# Reading a nanobody interface on an Aeromonas phasin

One lysine stands out on this target: it is the only positively charged residue in a site that is otherwise greasy, polar or acidic. The target is a phasin family protein from Aeromonas, shown here as what may be a single domain. Phasins are best known for coating the storage polyester granules of bacteria.

Target sequence: MMNMDVIKSFTEQMQGFAAPLTRYNQLLASNIEQLTRLQLASANAYAELGLNQLQAVGKVQDAQSLAALGQQFKEELDALTADGIKKSTGKA

The binder is a nanobody, which meets its target mainly through three loops, CDR1 to CDR3. Its residues are numbered sequentially along the chain, not by an antibody scheme.

Starting binder sequence: QVQLQESGGGLVQAGGSLRLSCAASGSITRFSNMGWYRQAPGKQREFVAISLTRLPLYAGSVKGRFTISRDNAKNTVYLQMNSLEPEDTAVYYCNVESGGLEYWGQGTQVTVSA

Predicted complex (target, then binder):
């Protein structure tokens, strides 16, 4: 027959063990949520850039302007990728 | 949704200058295309100038006289109109393209007297 003091001590050890595990799970879920939000924001930014570029392509009527628009698109793509790397590594 | 507020129109003598402003609010990004069209009485609305993100394009009739610029921190596009002529008299409309959609302002009257 187990002593009530032994049962209480075992219960307290199990609660002490469960609390750190619960906190670890909460931190993991928060990190996954933040990463998911960053990925969605990045996808939206790329989509917005692409849609606005398609609207812009419809307005240019000469090769020089089309080339300039293409160069701008590349620059904005590179900037979005660089910004995404900074946010993913925690380096703002 | 994007809301546009134009300002800066008015009456000016030929050879004078005006600066139009269009402030955009709502869901707009730095990738937007922002610009200006105008409509004189009895004529179709015609292109004046647009900033394709950062790339400016101008109608031939205003090139060299008008300058488009933008302030992305304020989501505002400007049209500096110099050497104004009576033929520039029109209602000037702000135009914004963002996310595959198109938005128009209510227009601001510009009148250039001889």
């Amino acid at each position: 027959m187990m002593n009530m003091d032994v049962i209480k001590s075992f219960t307290e050890q199990m609660q002490g063990f469960a609390a750190p595990l619960t906190r670890y799970n909460q931190l993991l879920a928060s990190n996954i949520e933040q990463l998911t939000r960053l990925q969605l924001a990045s996808a939206n930014a790329y989509a917005e850039l692409g849609l606005n570029q398609l609207q812009a392509v419809g307005k240019v009527q000469d090769a020089q302007s089309l080339a300039a628009l293409g160069q701008q698109f590349k620059e904005e793509l590179d900037a979005l990728t660089a910004d995404g790397i900074k946010k993913s590594t925690g380096k703002a | 949704q994007v809301q546009l507020q134009e300002s800066g129109g008015g009456l000016v003598q030929a050879g004078g200058s005006l600066r139009l402003s269009c402030a955009a609010s709502g869901s707009i990004t730095r990738f937007s295309n922002m610009g200006w069209y105008r409509q004189a009485p009895g004529k179709q609305r015609e292109f004046v100038a647009i900033s394709l993100t950062r790339l400016p394009l101008y109608a031939g009739s205003v090139k060299g006289r008008f300058t488009i610029s933008r302030d992305n921190a304020k989501n505002t596009v400007y049209l500096q109109m110099n050497s104004l002529e009576p033929e520039d008299t029109a209602v000037y409309y702000c135009n914004v393209e963002s996310g595959g959609l198109e938005y128009w302002g209510q227009g601001t009257q510009v009148t250039v007297s001889a």

The lysine is K59. Around it on the target's helices lie N52 and Q55 (polar), A56, A68 and L69 (greasy), and E48, E75, E76 and D83 (acidic). In the starting model, binder E97 paired with K59, R30 and R54 reached the acids, F31 covered the surface around L49, and L52 and L55 sat on the greasy patch.

Nothing here was measured: structures and binding effects alike come from a structure prediction model and its own scoring of the interface. Each step below was compared with the current lead, the best design so far.

## Step 1: N33F/T53S/L55I/G99Y

Here is the call for N33F/T53S/L55I/G99Y: predicted binding was down, and the starting design remained the current lead. In that design, N33 (CDR1) hydrogen-bonded through its side chain to the backbone of target N52. In CDR2, T53 packed against Q72 and L55 against A68 and L69, while the backbone of G99 (CDR3) bonded to E48 and N52. The new side chains could not be placed reliably, so the contacts don't explain the drop, and no single mutation can be blamed.

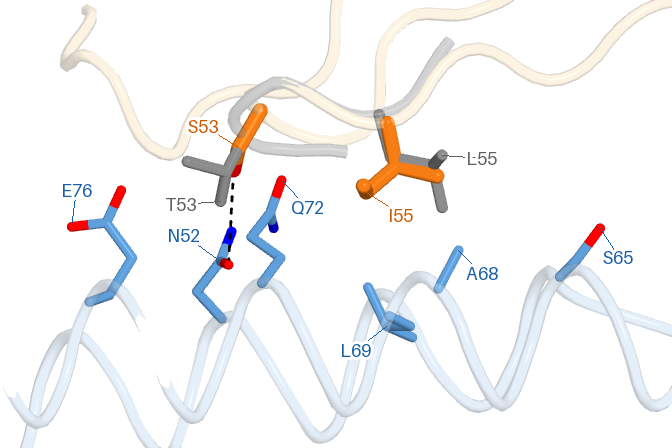
Close-up of L55I and T53S near target A68, L69 and Q72, with the old side chains in gray, the new ones in orange and the target's residues in blue. Here and below, any dashes link polar atoms that lie close in one sampled model; a bond that most other predictions lack is treated as absent in the text.

## Step 2: F31W

It is F31W whose predicted consequences for binding are reported here: binding improved, and the mutation was carried forward. F31 (CDR1) lay across target A45, E48, L49, N52, E76 and L80, with a backbone hydrogen bond to N52. W31 kept all of that and added a hydrogen bond to E76. Nearby, T29 gained a hydrogen bond to N52 as N33 lost its own. Tryptophan probably helped by pairing a broad aromatic surface with a polar group that phenylalanine lacks.

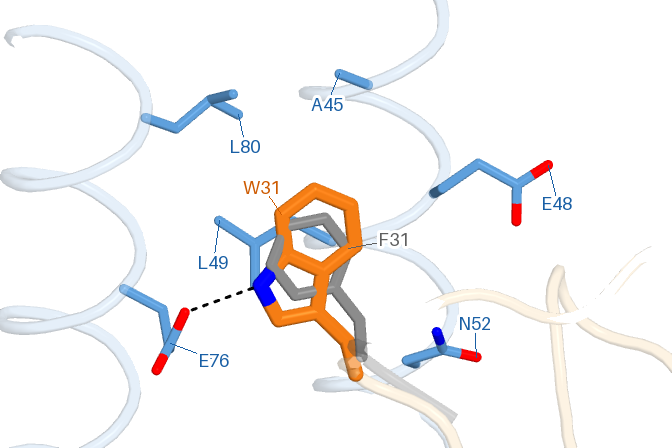
Close-up of F31W beside target E48, L49, N52 and E76.

## Step 3: N33A

Flagging N33A — predicted to be probably looser than the current lead, which stayed as it was. N33 now made only light contact with target N52, Q55 and A56, and A33 kept just a trace of it at N52. Binder T29 also let go of E48 and N52, and E97 stopped packing on Q55. Alanine is smaller and has no polar side-chain group, which may be why this polar spot was less well served.

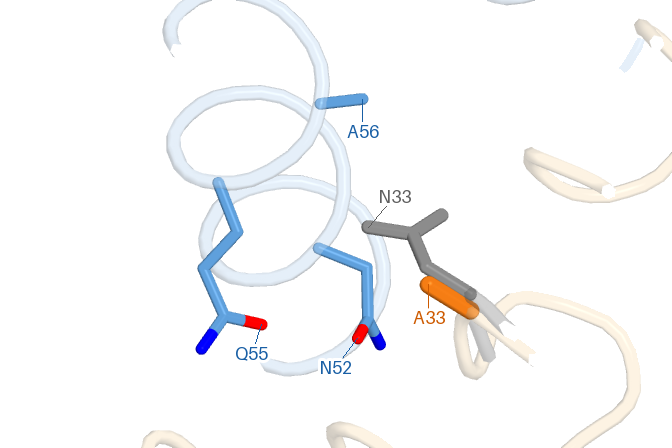
Close-up of N33A facing target N52, Q55 and A56.

## Step 4: L55K

Here is the call for L55K: predicted binding was far down, and the mutation was dropped. L55 (CDR2) rested on target A68 and L69, with its backbone hydrogen-bonded to Q72. The model gave no trustworthy position for K55. A likely reason for the large loss is that a charged lysine is a poor match for a greasy patch.

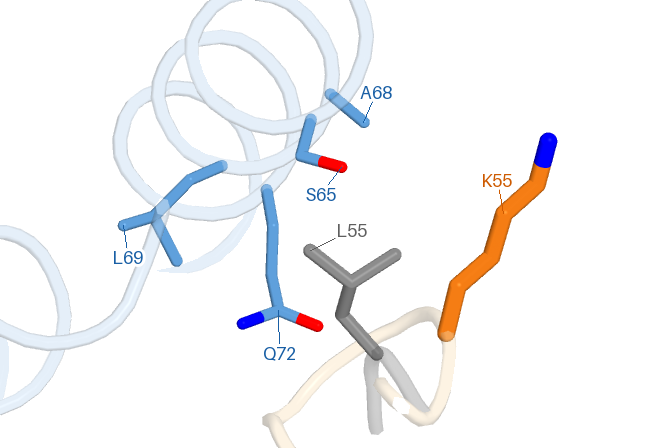
Close-up of L55K, laid onto the earlier design's pose, near target A68, L69 and Q72.

## Step 5: G99R

It is G99R whose predicted consequences for binding are reported here: binding improved, and R99 joined W31 in the current lead. G99 (CDR3) had offered only backbone hydrogen bonds to target E48 and N52. R99 gave those up, but packed on E48 and formed a salt bridge with it. N33 and T53 gained hydrogen bonds to N52, while T29 lost its own, R30 lost its salt bridge to E76 and the backbone of G100 lost its bond to Q55. The attraction between opposite charges at E48 plausibly outweighed these losses.

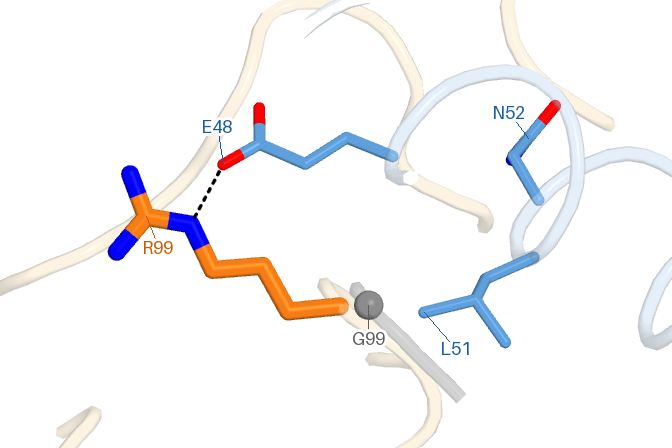
Close-up of G99R beside target E48 and N52.

## Step 6: W31F/T53G/E97L/R99G

Flagging W31F/T53G/E97L/R99G — predicted to be probably looser than the current lead, which was kept. Two of these mutations restored starting residues. F31 packed only on target L49 and E76, keeping its backbone bond to N52. G53 lost the hydrogen bond to N52 and most contact with Q72. L97 packed on Q55 and K59 but could not pair with the lysine's charge, and G99 swapped the E48 salt bridge for a backbone bond to N52. R30 did regain E76. The lost charge pairs may have mattered, but the four effects can't be separated.

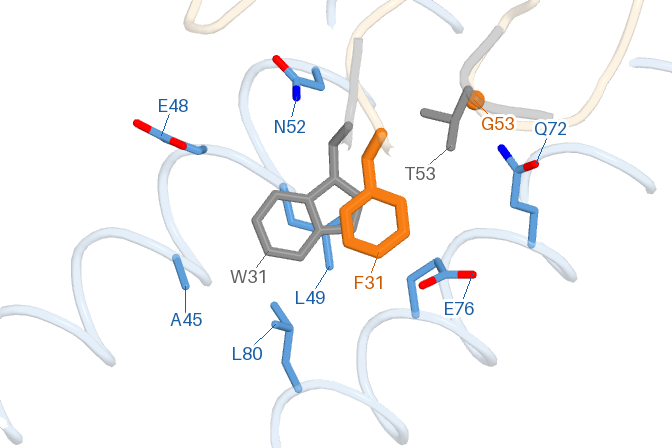
Close-up of W31F and T53G near target L49, N52, Q72 and E76.

## Step 7: S32T

Here is the call for S32T: predicted binding was flat, so the current lead stood. S32 (CDR1) only grazed target N52, and T32 did the same. With so little contact before or after, a small change in size probably had little to act on.

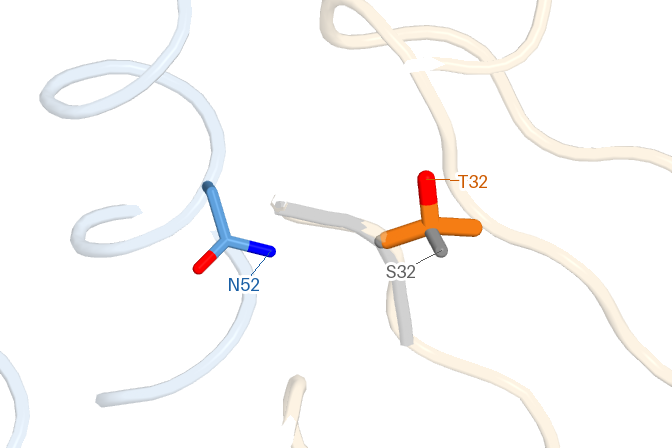
Close-up of S32T near target N52.

## Step 8: N33R

It is N33R whose predicted consequences for binding are reported here: binding worsened greatly, and N33 was retained. In the current lead, N33 hydrogen-bonded to target N52. R33 had no dependable placement, so its contacts can't be read. Arginine's much greater size and its charge may simply not suit this spot.

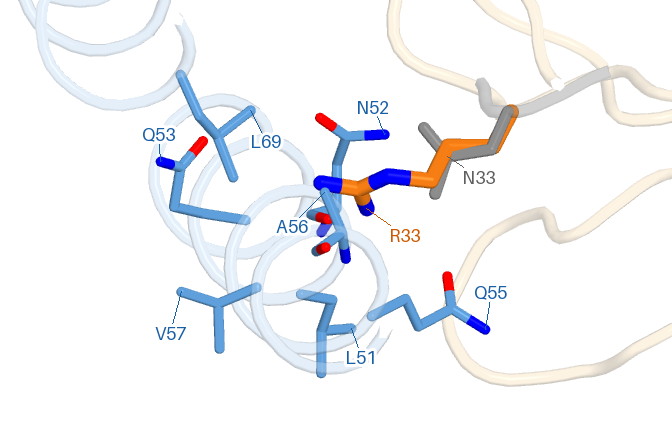
Close-up of N33R, laid onto the earlier design's pose, near target N52, Q55 and A56.

## Step 9: R54S

Flagging R54S — predicted to be probably much looser than the current lead, which was unchanged. R54 (CDR2) formed salt bridges with target E75 and E76, packed on Q72 and bonded to Q72 through its backbone. S54 kept the backbone bond and added a side-chain one to Q72, but it is short and uncharged, so both salt bridges went. Their loss is the likeliest reason, though W31, N33 and T53 also lost hydrogen bonds to N52. A new salt bridge from R30 to E76 did not make up the difference.

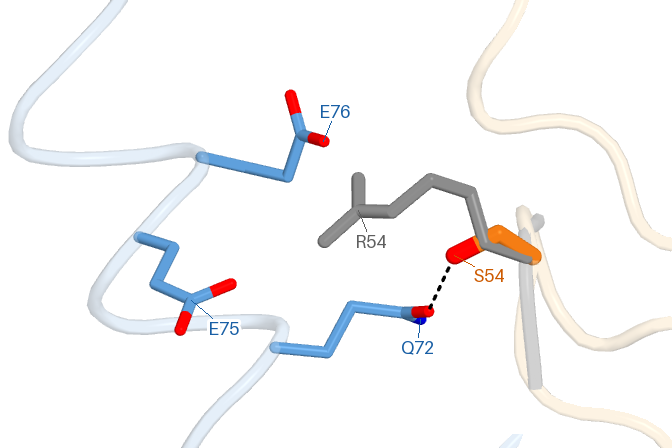
Close-up of R54S near target Q72, E75 and E76.

## Step 10: N33L

Here is the call for N33L: predicted binding was far down, and the current lead held. L33 packed on target Q55, A56 and K59, more surface than N33 had covered, but the hydrogen bond to N52 was gone. T53 lost its bond to N52 too. Leucine cannot hydrogen-bond through its side chain, which suggests that added greasy contact did not replace the polar one.

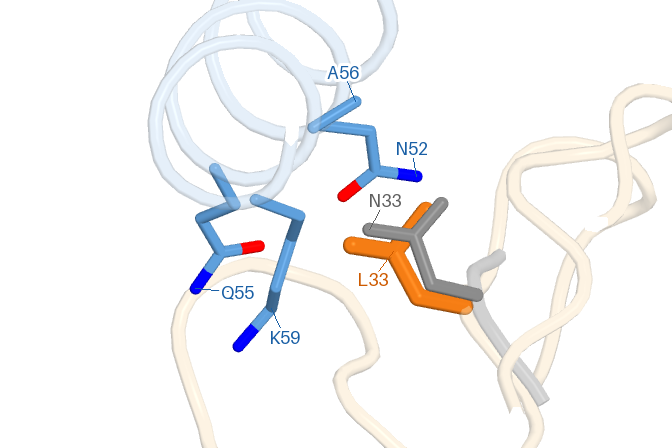
Close-up of N33L near target N52, Q55, A56 and K59.

## Step 11: S32A

It is S32A whose predicted consequences for binding are reported here: binding held, and the current lead was not replaced. Like S32, A32 merely brushed target N52. Removing the hydroxyl group cost nothing visible, presumably because it was doing little at the interface.

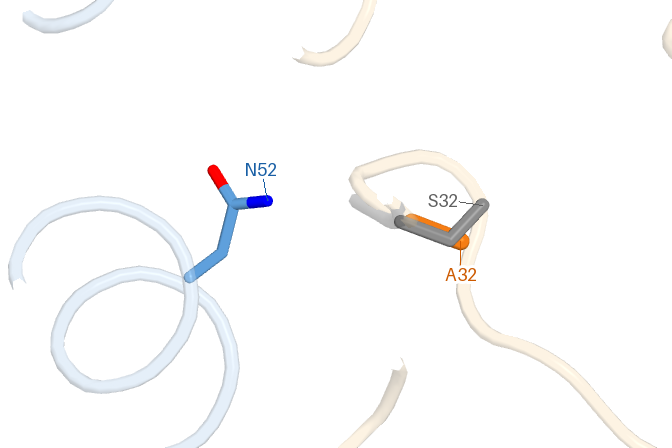
Close-up of S32A near target N52.

## Step 12: N33Q

Flagging N33Q — predicted to be probably looser than the current lead, so N33 stayed. Q33 kept a polar side chain, hydrogen-bonded to the backbone of target N52 and packed on Q55, A56 and K59. Around it, though, W31 and T53 lost their bonds to N52, and L52 came off K59. The extra length of glutamine may have disturbed these neighbors.

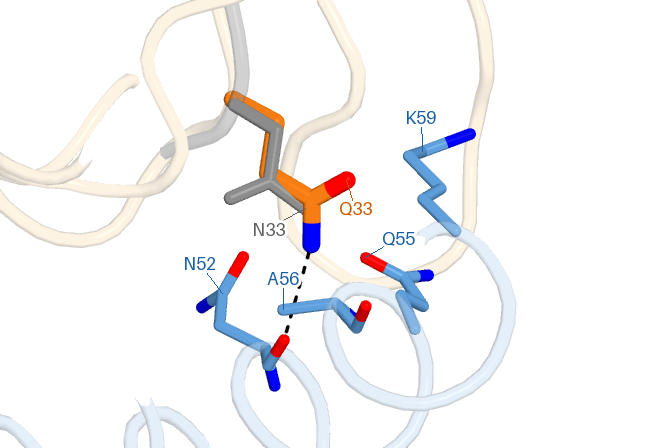
Close-up of N33Q near target N52, Q55, A56 and K59.

## Step 13: T29S/W31F/S32A/N33E

Here is the call for T29S/W31F/S32A/N33E: predicted binding was far down, and none of the four was kept. They replaced T29's packing on target E48, W31's broad contact and its hydrogen bonds to N52 and E76, and N33's bond to N52. No new side chain was placed with confidence, so the contacts give no explanation. S32A had been neutral alone, but the other three can't be told apart.

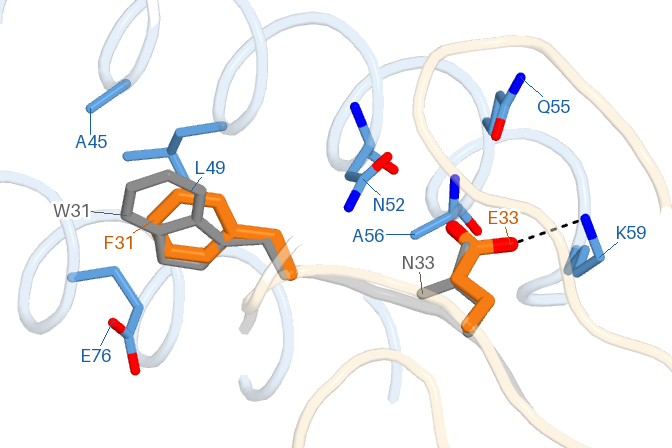
Close-up of W31F and N33E near target L49, N52, Q55 and E76.

## Step 14: L55F

It is L55F whose predicted consequences for binding are reported here: binding worsened greatly, and L55 was kept. F55 still packed on target A68 and L69, and reached Q72 as well, but its backbone bond to Q72 was lost. Binder L52 also lost its packing on K59 and L69. The bulkier ring may have crowded this part of the interface.

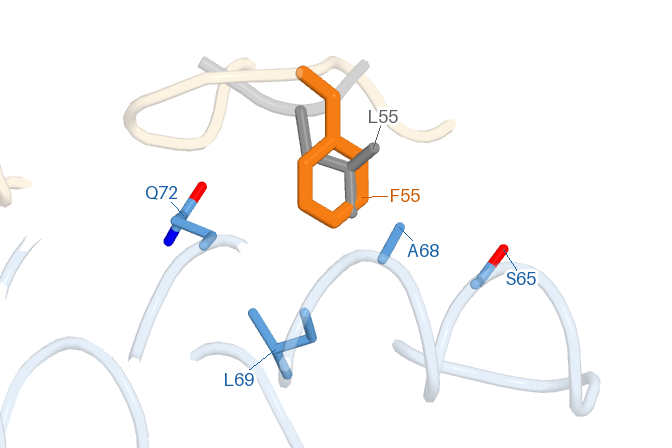
Close-up of L55F near target A68, L69 and Q72.

## Step 15: L52D

Flagging L52D — predicted to be probably much looser than the current lead, which remained in place. L52 (CDR2) packed on target A56, K59 and L69, with a backbone bond to Q72. D52 could not be positioned reliably. Despite K59 nearby, a small charged side chain is probably a poor substitute for leucine against A56 and L69.

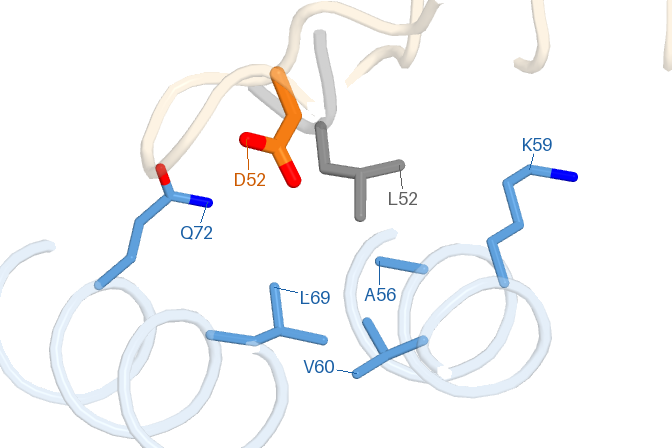
Close-up of L52D, laid onto the earlier design's pose, near target A56, K59 and L69.

## Step 16: T29A/S32T/S98Q/L101S

Here is the call for T29A/S32T/S98Q/L101S: predicted binding was up, and all four were carried into the current lead. A29 touched target E48 less than T29 had, and T32 and Q98 made only glancing contact with N52 and Q55. S101 gained a backbone hydrogen bond to Q55, as did the neighboring G100. Elsewhere, R30 formed a salt bridge with D83 and Y37 a hydrogen bond with K59, while W31 lost its backbone bond to N52. S32T had been neutral alone; the credit can't be divided among the rest.

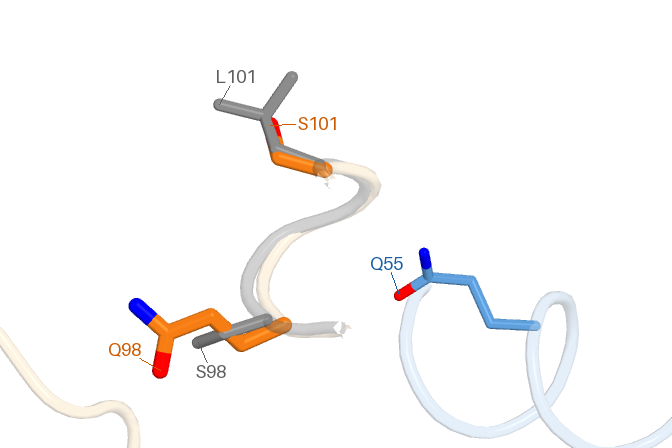
Close-up of L101S and S98Q near target Q55.

## Step 17: L57Y

It is L57Y whose predicted consequences for binding are reported here: binding held, and L57 stayed in the current lead. L57 (CDR2) packed on target K59 and V60. Y57 kept V60, added S65 and hydrogen-bonded to the backbone of Q61, but left K59, and R54 stopped packing on Q72. Gains and losses may roughly have canceled.

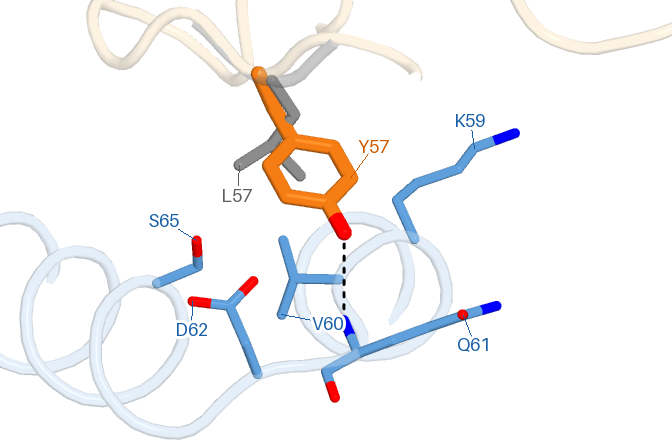
Close-up of L57Y near target K59, V60, Q61 and S65.

## The final design

The best design overall was the one from step 16, which carries T29A/F31W/S32T/S98Q/G99R/L101S. It was predicted to bind far better than the start, with moderate confidence in the modelled interface.

Final binder sequence: QVQLQESGGGLVQAGGSLRLSCAASGSIARWTNMGWYRQAPGKQREFVAISLTRLPLYAGSVKGRFTISRDNAKNTVYLQMNSLEPEDTAVYYCNVEQRGSEYWGQGTQVTVSA

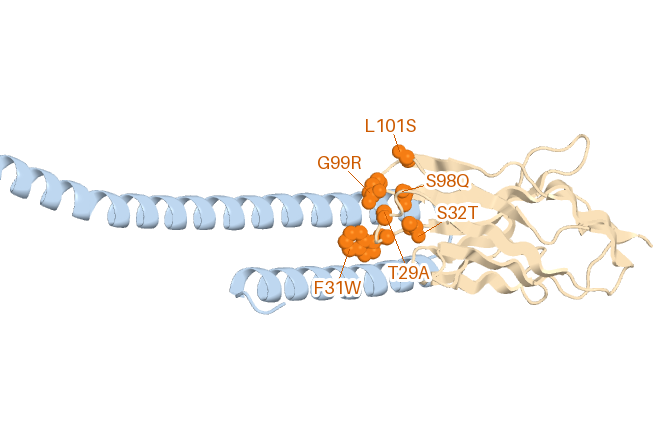
The whole complex, with the target in pale blue, the binder in pale orange and the side chains that differ from the start as orange spheres.

## What this target wants from a binder

The predictions favor greasy side chains of the right size over target A56, A68 and L69. Leucine served at positions 52 and 55, where aspartate at 52 and lysine or phenylalanine at 55 each cost a great deal. Isoleucine at 55 was tried only in a group, so it remains unsettled.

They also favor positive charge facing the acids: R54 toward E75 and E76, and R99 toward E48. E97 is the natural partner for K59, though its replacement was never tested alone. At position 31, a large aromatic that can also hydrogen-bond is preferred, and tryptophan outdid phenylalanine in the one direct comparison.

Position 33 is the strictest. Asparagine, next to N52, outperformed alanine, leucine, glutamine and arginine, so it is best to avoid removing its polar group or lengthening the side chain. Position 32 tolerated alanine and threonine, and position 57 accepted tyrosine, so these look like freer places to vary. The changes at 29, 98 and 101 helped only as part of a group, and how much each contributes is still open.